The target is the thiol reductase thioredoxin of Ligilactobacillus salivarius: MYNYFRNYQYKKRIKKCEKLKEISIHQFKDLLNNEKKEFVLLGRPNCIYCRKYLPKIISSLEKNNISAYYLNVEEIPVEEGKEMFDKIKIEWLPSLIWIRSKNKVEILNTYSSSSAISLWLKGTLQLK

The starting binder is a nanobody, numbered sequentially along its chain: EVQLVESGGGLVQAGGSLRLSCVASGIDFEPLKMAWYRQPPGNERDWVATIRAFGTDYADSVKGRFTVSRDNAKNTLYLQMNSLEPEDTATYYCWDDVNKIWGQGTLVTVSS

The predicted pose of the binder on its target:
């Protein structure tokens, strides 16, 4: 019951944020294969740190007028996820990433504050 | 500082079951790859099971008998061990492959 309510709040925040657009695994693979220079948030509702950091991430996206995609890793087929995450070196959740090329992403390494997230977002966009 | 503490080991008769726990502390994100290893008396540490965000893998010797799982709300990794055999006697270790940290181990003794 308690986890169900928290999962609902998490999903609701994702849906309400105009700066986040939820995508499927197929759409994510298309972004990678076409080397689209985009931010993607990888997470899941049943992840305590994903729930903890989501408000800071949303605040940073909104303040900086930066859009990102959201991928729910629970919806990824097992074999597809293993291959993909090993290739681009996704080792933890949440992961806010920047697609650099087909097999390379930049990964935010701290969620300590909205300011730290904003600095990374803005700095990373200068690489575009 | 990341620490892993295993518990749930003990003496059990062959055919019995045990559930091991591994509680992680000092982490700021969910590590996506964790594993169980075991070290039989006088032997090397052997891989038992791995859990990833996208599934689990098992050593052939434990397939169908052991199940690895996790409760991310409690930062706890589990190993459910069923149909235990004397050959399962070992110290069981939790491994966090992201932070490269071992737990201290918990002893499982399976008597015939």

The site combines a hydrophobic patch with charged edges. In the binder's CDR1, I27 and D28 make backbone hydrogen bonds to target Y49 and Y53, while F29 rests on target W92. Binder E30 forms a salt bridge with target R44, and L32 nestles among target F85, I90, E91, W92 and L93. In CDR2, F54 lies against target I76, V78, G81, K82 and F85, while R52 and D57 pair with target D86 and K82. V98 in CDR3 touches target E91 and W92. All structures and binding effects here are computed and would need experimental confirmation.

Carrying D28P, E30Y and L32Q in the first round, the binder is predicted to interact far more weakly than the starting design. No reliable pose emerges. Y30 cannot reproduce the salt bridge to target R44, Q32 brings a polar amide to a hydrophobic pocket, and proline constrains the loop, so any of the three could be responsible.

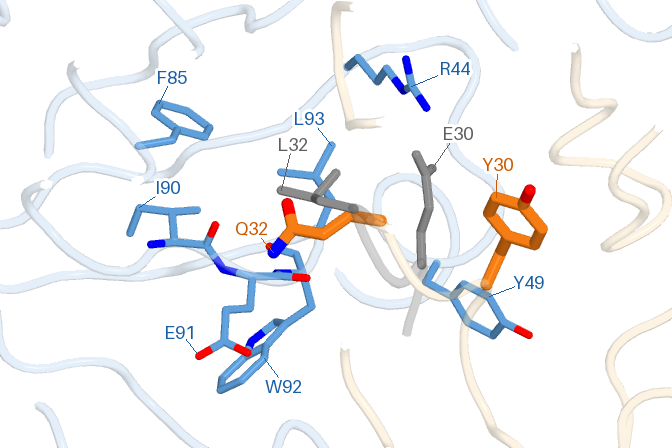
E30Y and L32Q overlaid on the earlier pose near target R44, F85 and W92, with old side chains gray, new ones orange and target residues blue. The close-ups each come from a single predicted structure, whose polar contacts are dashed; the text goes by what most predictions agree on, which may be fewer bonds.

In simulations, the D28S, F29S and F54Y variant is predicted to bind about as favorably as the starting design, which remains the best design so far. S28 keeps the backbone hydrogen bond to target Y53, and S29 still touches target W92. Y54 preserves the ring's packing and adds a hydrogen bond to the target's G81 backbone, with no net gain for the set.

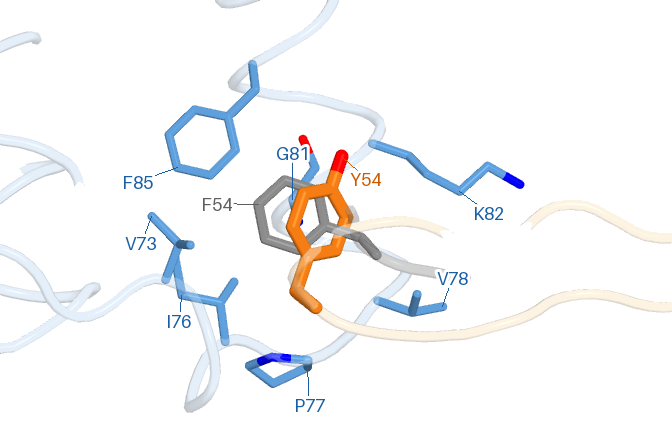
F54Y beside target I76, V78, G81, K82 and F85.

F29L with P31K produces much looser predicted binding than the best design so far. The complex has no dependable pose. P31 only grazed target E91, so its value may lie in shaping CDR1, though the loss of the ring against target W92 could also contribute.

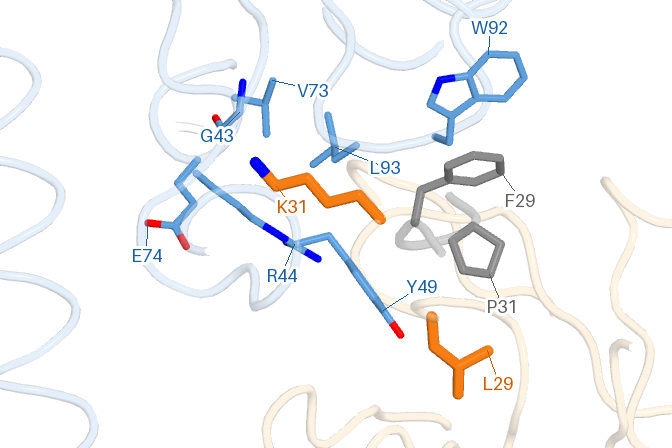
F29L and P31K overlaid on the earlier pose near target R44, E74 and W92.

With E30N, L32K and R52G, the modelled interaction is far weaker than that of the best design so far. The binder's placement becomes uncertain. These substitutions remove the charges that paired with target R44 and D86, and put lysine where leucine met a largely nonpolar surface.

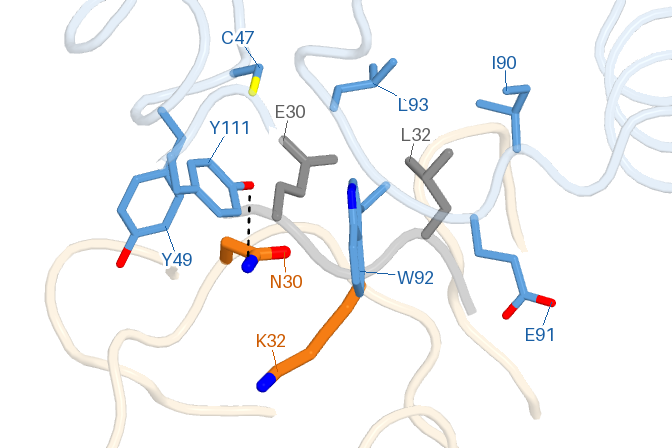
E30N and L32K near target C47, I90, W92 and L93.

The P31D, F54M and G55R variant is computed to bind much less favorably than the best design so far. It finds no convincing pose. Methionine lacks the flat ring that covered target G81 and F85. Neither P31 nor G55 made substantial contact, but replacing proline and glycine may disturb the loops.

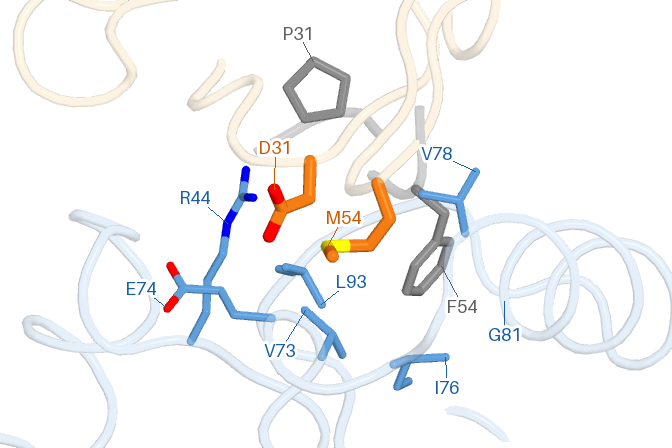
F54M and P31D overlaid on the earlier pose near target R44, V73, I76 and G81.

D28E with F29L gives looser predicted binding than the best design so far. E28 gains a salt bridge to target K52 and hydrogen-bonds to target Y53, L29 stays on target W92, and both reach target Y111. These added contacts do not explain the decline.

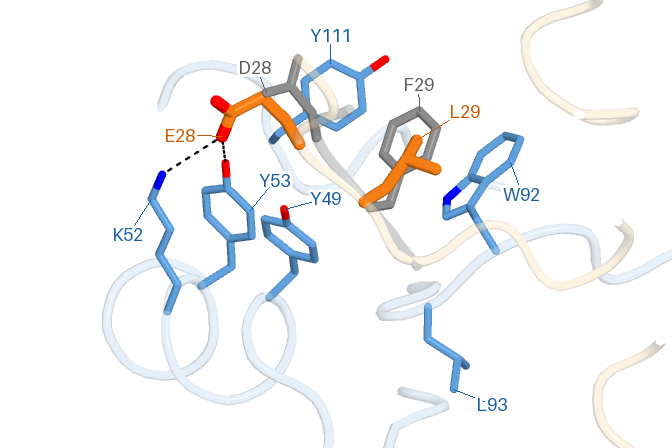
F29L and D28E near target K52, Y53, W92 and Y111.

Carrying D28L, L32K and F54Q, the binder is expected to interact far more weakly than the best design so far. No pose can be trusted. Both hydrophobic residues flanking target F85 become polar, and the cost of burying such groups is a plausible cause.

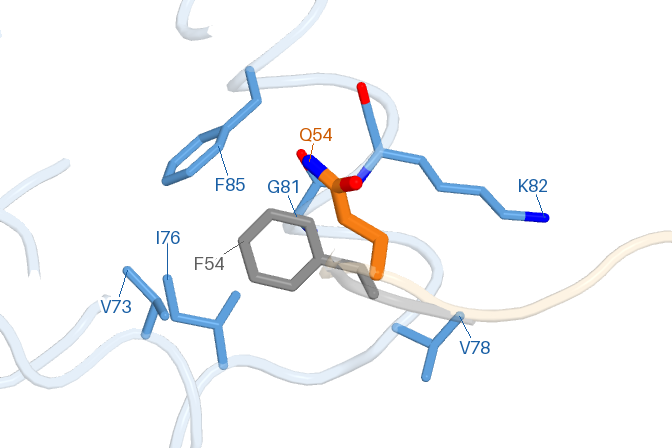
F54Q overlaid on the earlier pose near target I76, V78, G81 and F85.

The I27M and V98A variant is predicted to bind more favorably than the best design so far, and both substitutions carry forward. M27 keeps the packing and backbone hydrogen bond with target Y49, and A98 still touches target E91 and W92. Binder N72 gains a hydrogen bond to the target's N46 backbone, while binder N75 loses one to target Y49. The contacts leave the gain unexplained.

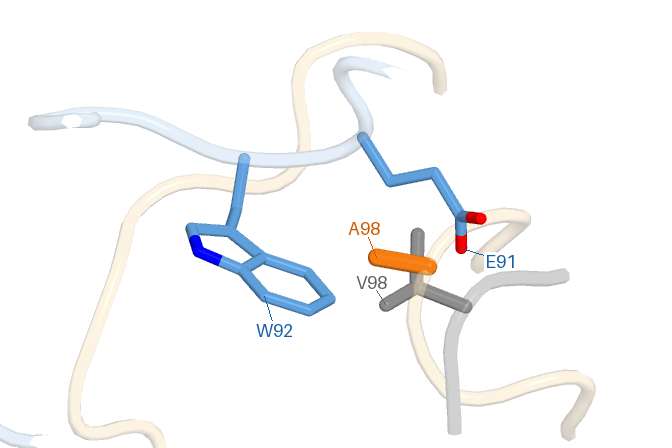
V98A beside target E91 and W92.

A98D with K100R produces much looser predicted binding than the best design so far. The pose is unresolved. D98 would place a carboxylate beside target E91, suggesting charge repulsion, while K100R conserves the charge at a position that hardly reached the target.

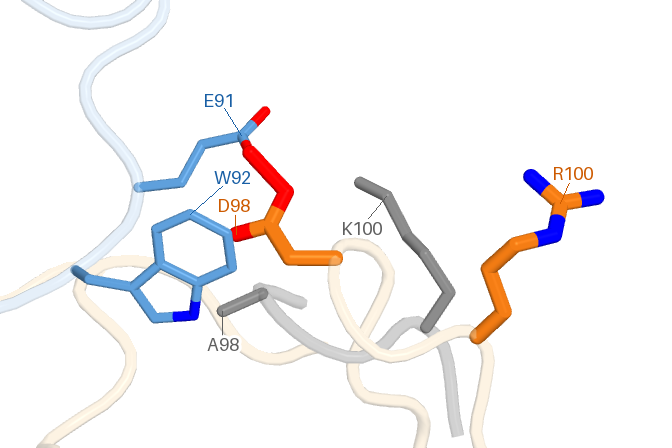
A98D and K100R near target E91 and W92.

With M27W, D28H and F29Y, the modelled interaction is stronger than that of the best design so far, and all three are kept. W27 packs against target Y49, the backbone hydrogen bonds persist, and H28 and Y29 now reach target Y111, with Y29 still on target W92. Rings may suit this aromatic surface. Reaching target Y111 is not enough by itself, since E28 and L29 did so too.

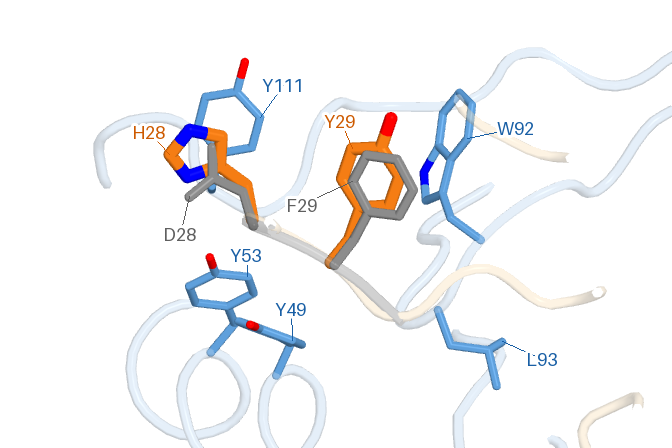
F29Y and D28H among target Y49, Y53, W92 and Y111.

The R52D and D57W variant is computed to bind less favorably than the best design so far. The salt bridges to target D86 and K82 both disappear: D52 makes no lasting contact, and W57 only packs on the lysine. Binder K33 also ends up near target K82, so a poorer charge balance may contribute.

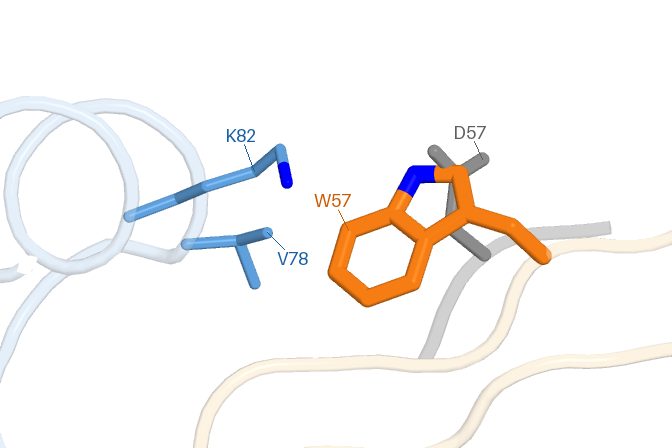
D57W beside target V78 and K82.

Y29D with F54L gives looser predicted binding than the best design so far. D29 still touches target W92 but loses target Y111. L54 leaves the patch formed by target V78, G81, K82 and F85 and meets target E74 instead, suggesting that leucine fits that surface less well than a phenyl ring.

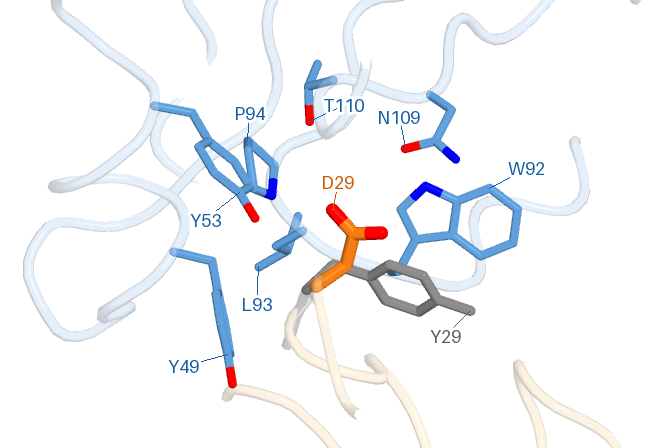
Y29D near target Y49, Y53, W92 and L93.

Carrying E30F, F54W and D57Y, the binder is predicted to interact far more weakly than the best design so far. There is no credible pose. The acidic partners of target R44 and K82 are both gone, and tryptophan may be too bulky at binder position 54.

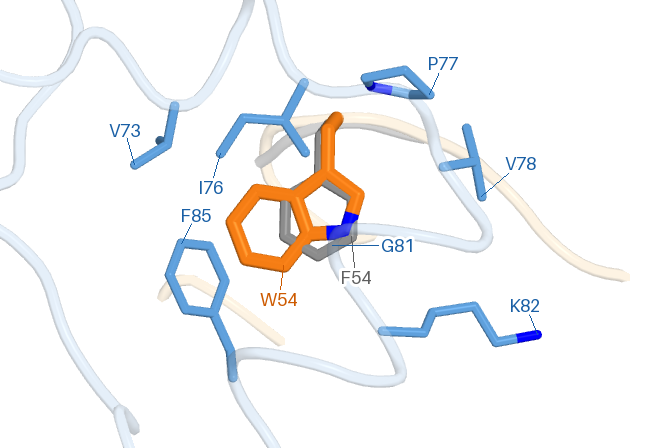
F54W overlaid on the earlier pose near target I76, V78, K82 and F85.

In simulations, the W27I, Y29G and R52K variant is predicted to bind much less favorably than the best design so far. I27 retains the contacts with target Y49, but G29 merely brushes target W92 and no longer reaches target Y111. K52 scarcely reaches target D86, and binder D57 loses its salt bridge. Glycine may cost both packing and loop rigidity, although its share is not isolated.

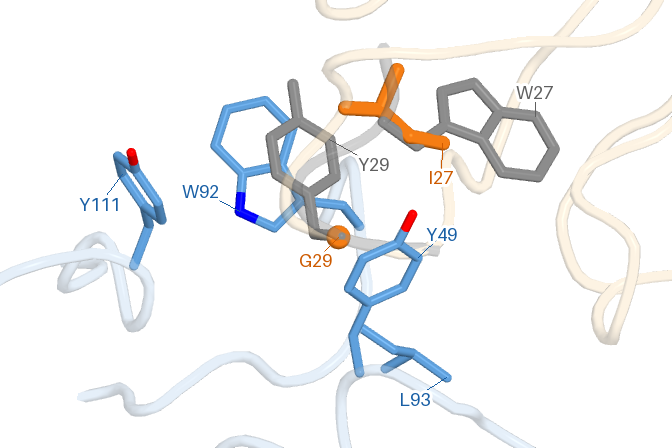
Y29G and W27I near target Y49, W92 and Y111.

R52K, A53L and A98V together produce tighter predicted binding than the best design so far, and all three carry forward. Binder L53 packs on target V73, which alanine only skimmed, and V98 keeps the contact with target E91. Binder E30 gains packing on target Y49 and L93, though binder Y29, L32 and F54 each lose a contact. Binder K52 has no stable partner, so the salt bridge to target D86 appears dispensable here. Added hydrophobic packing is a plausible source of the gain.

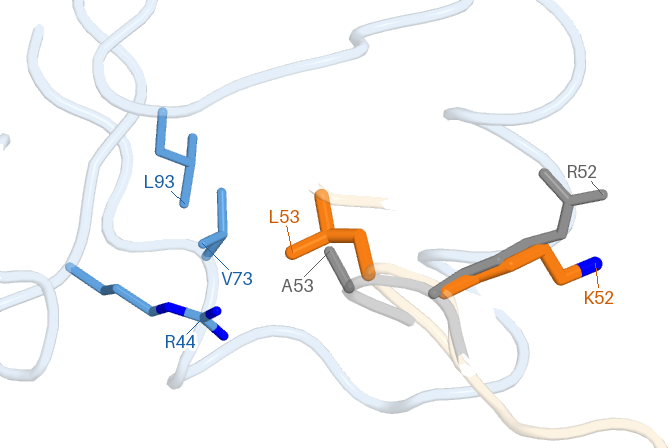
A53L and R52K near target R44, V73 and L93, with the old binder overlaid on the new pose.

With H28D and E30M, the modelled interaction is far weaker than that of the best design so far. D28 keeps histidine's contacts with target Y53 and Y111. M30 retains the backbone hydrogen bond to target L93 and packs on target R44, but cannot form the salt bridge. That lost charge pair is the likeliest cause, though H28D may contribute.

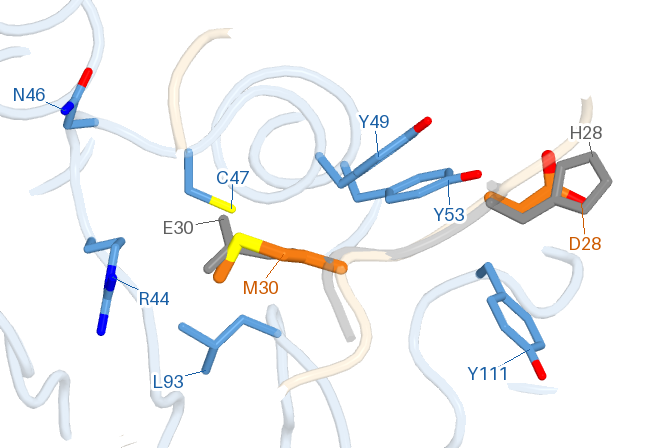
E30M and H28D near target R44, C47, Y53 and Y111.

The best design overall comes from the R52K, A53L and A98V round. It differs from the start by I27W, D28H, F29Y, R52K and A53L, has a confidently modelled interface, and is predicted to bind far better: EVQLVESGGGLVQAGGSLRLSCVASGWHYEPLKMAWYRQPPGNERDWVATIKLFGTDYADSVKGRFTVSRDNAKNTLYLQMNSLEPEDTATYYCWDDVNKIWGQGTLVTVSS

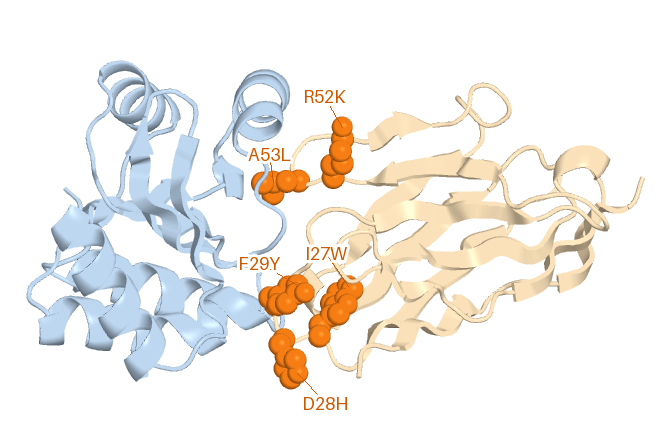
The final complex, with the target pale blue, the binder pale orange and side chains that differ from the start as orange spheres.

Against this target, the predictions favor a CDR1 anchored by E30 and L32. Binder position 30 appears to need an acid facing target R44, and position 32 a hydrophobic side chain among target I90, W92 and L93. Both also make backbone hydrogen bonds, to target L93 and E91 respectively. Every variant replacing either is predicted to fare far worse, though always alongside other substitutions. The favored combination at binder positions 27 to 29 is W27, H28 and Y29, spread over target Y49, Y53, W92 and Y111, although serines at 28 and 29 are tolerated in one variant.

In CDR2, the predictions favor leucine at 53 against target V73 and phenylalanine at 54 over target G81 and F85, with tyrosine a plausible alternative. Binder position 98 accepts a small nonpolar residue, alanine or valine. The predictions argue against acid there beside target E91, polar residues at 32, glycine at 29, nonaromatic residues or tryptophan at 54, and replacing P31 or D57, with the caution that each was tested only in combination.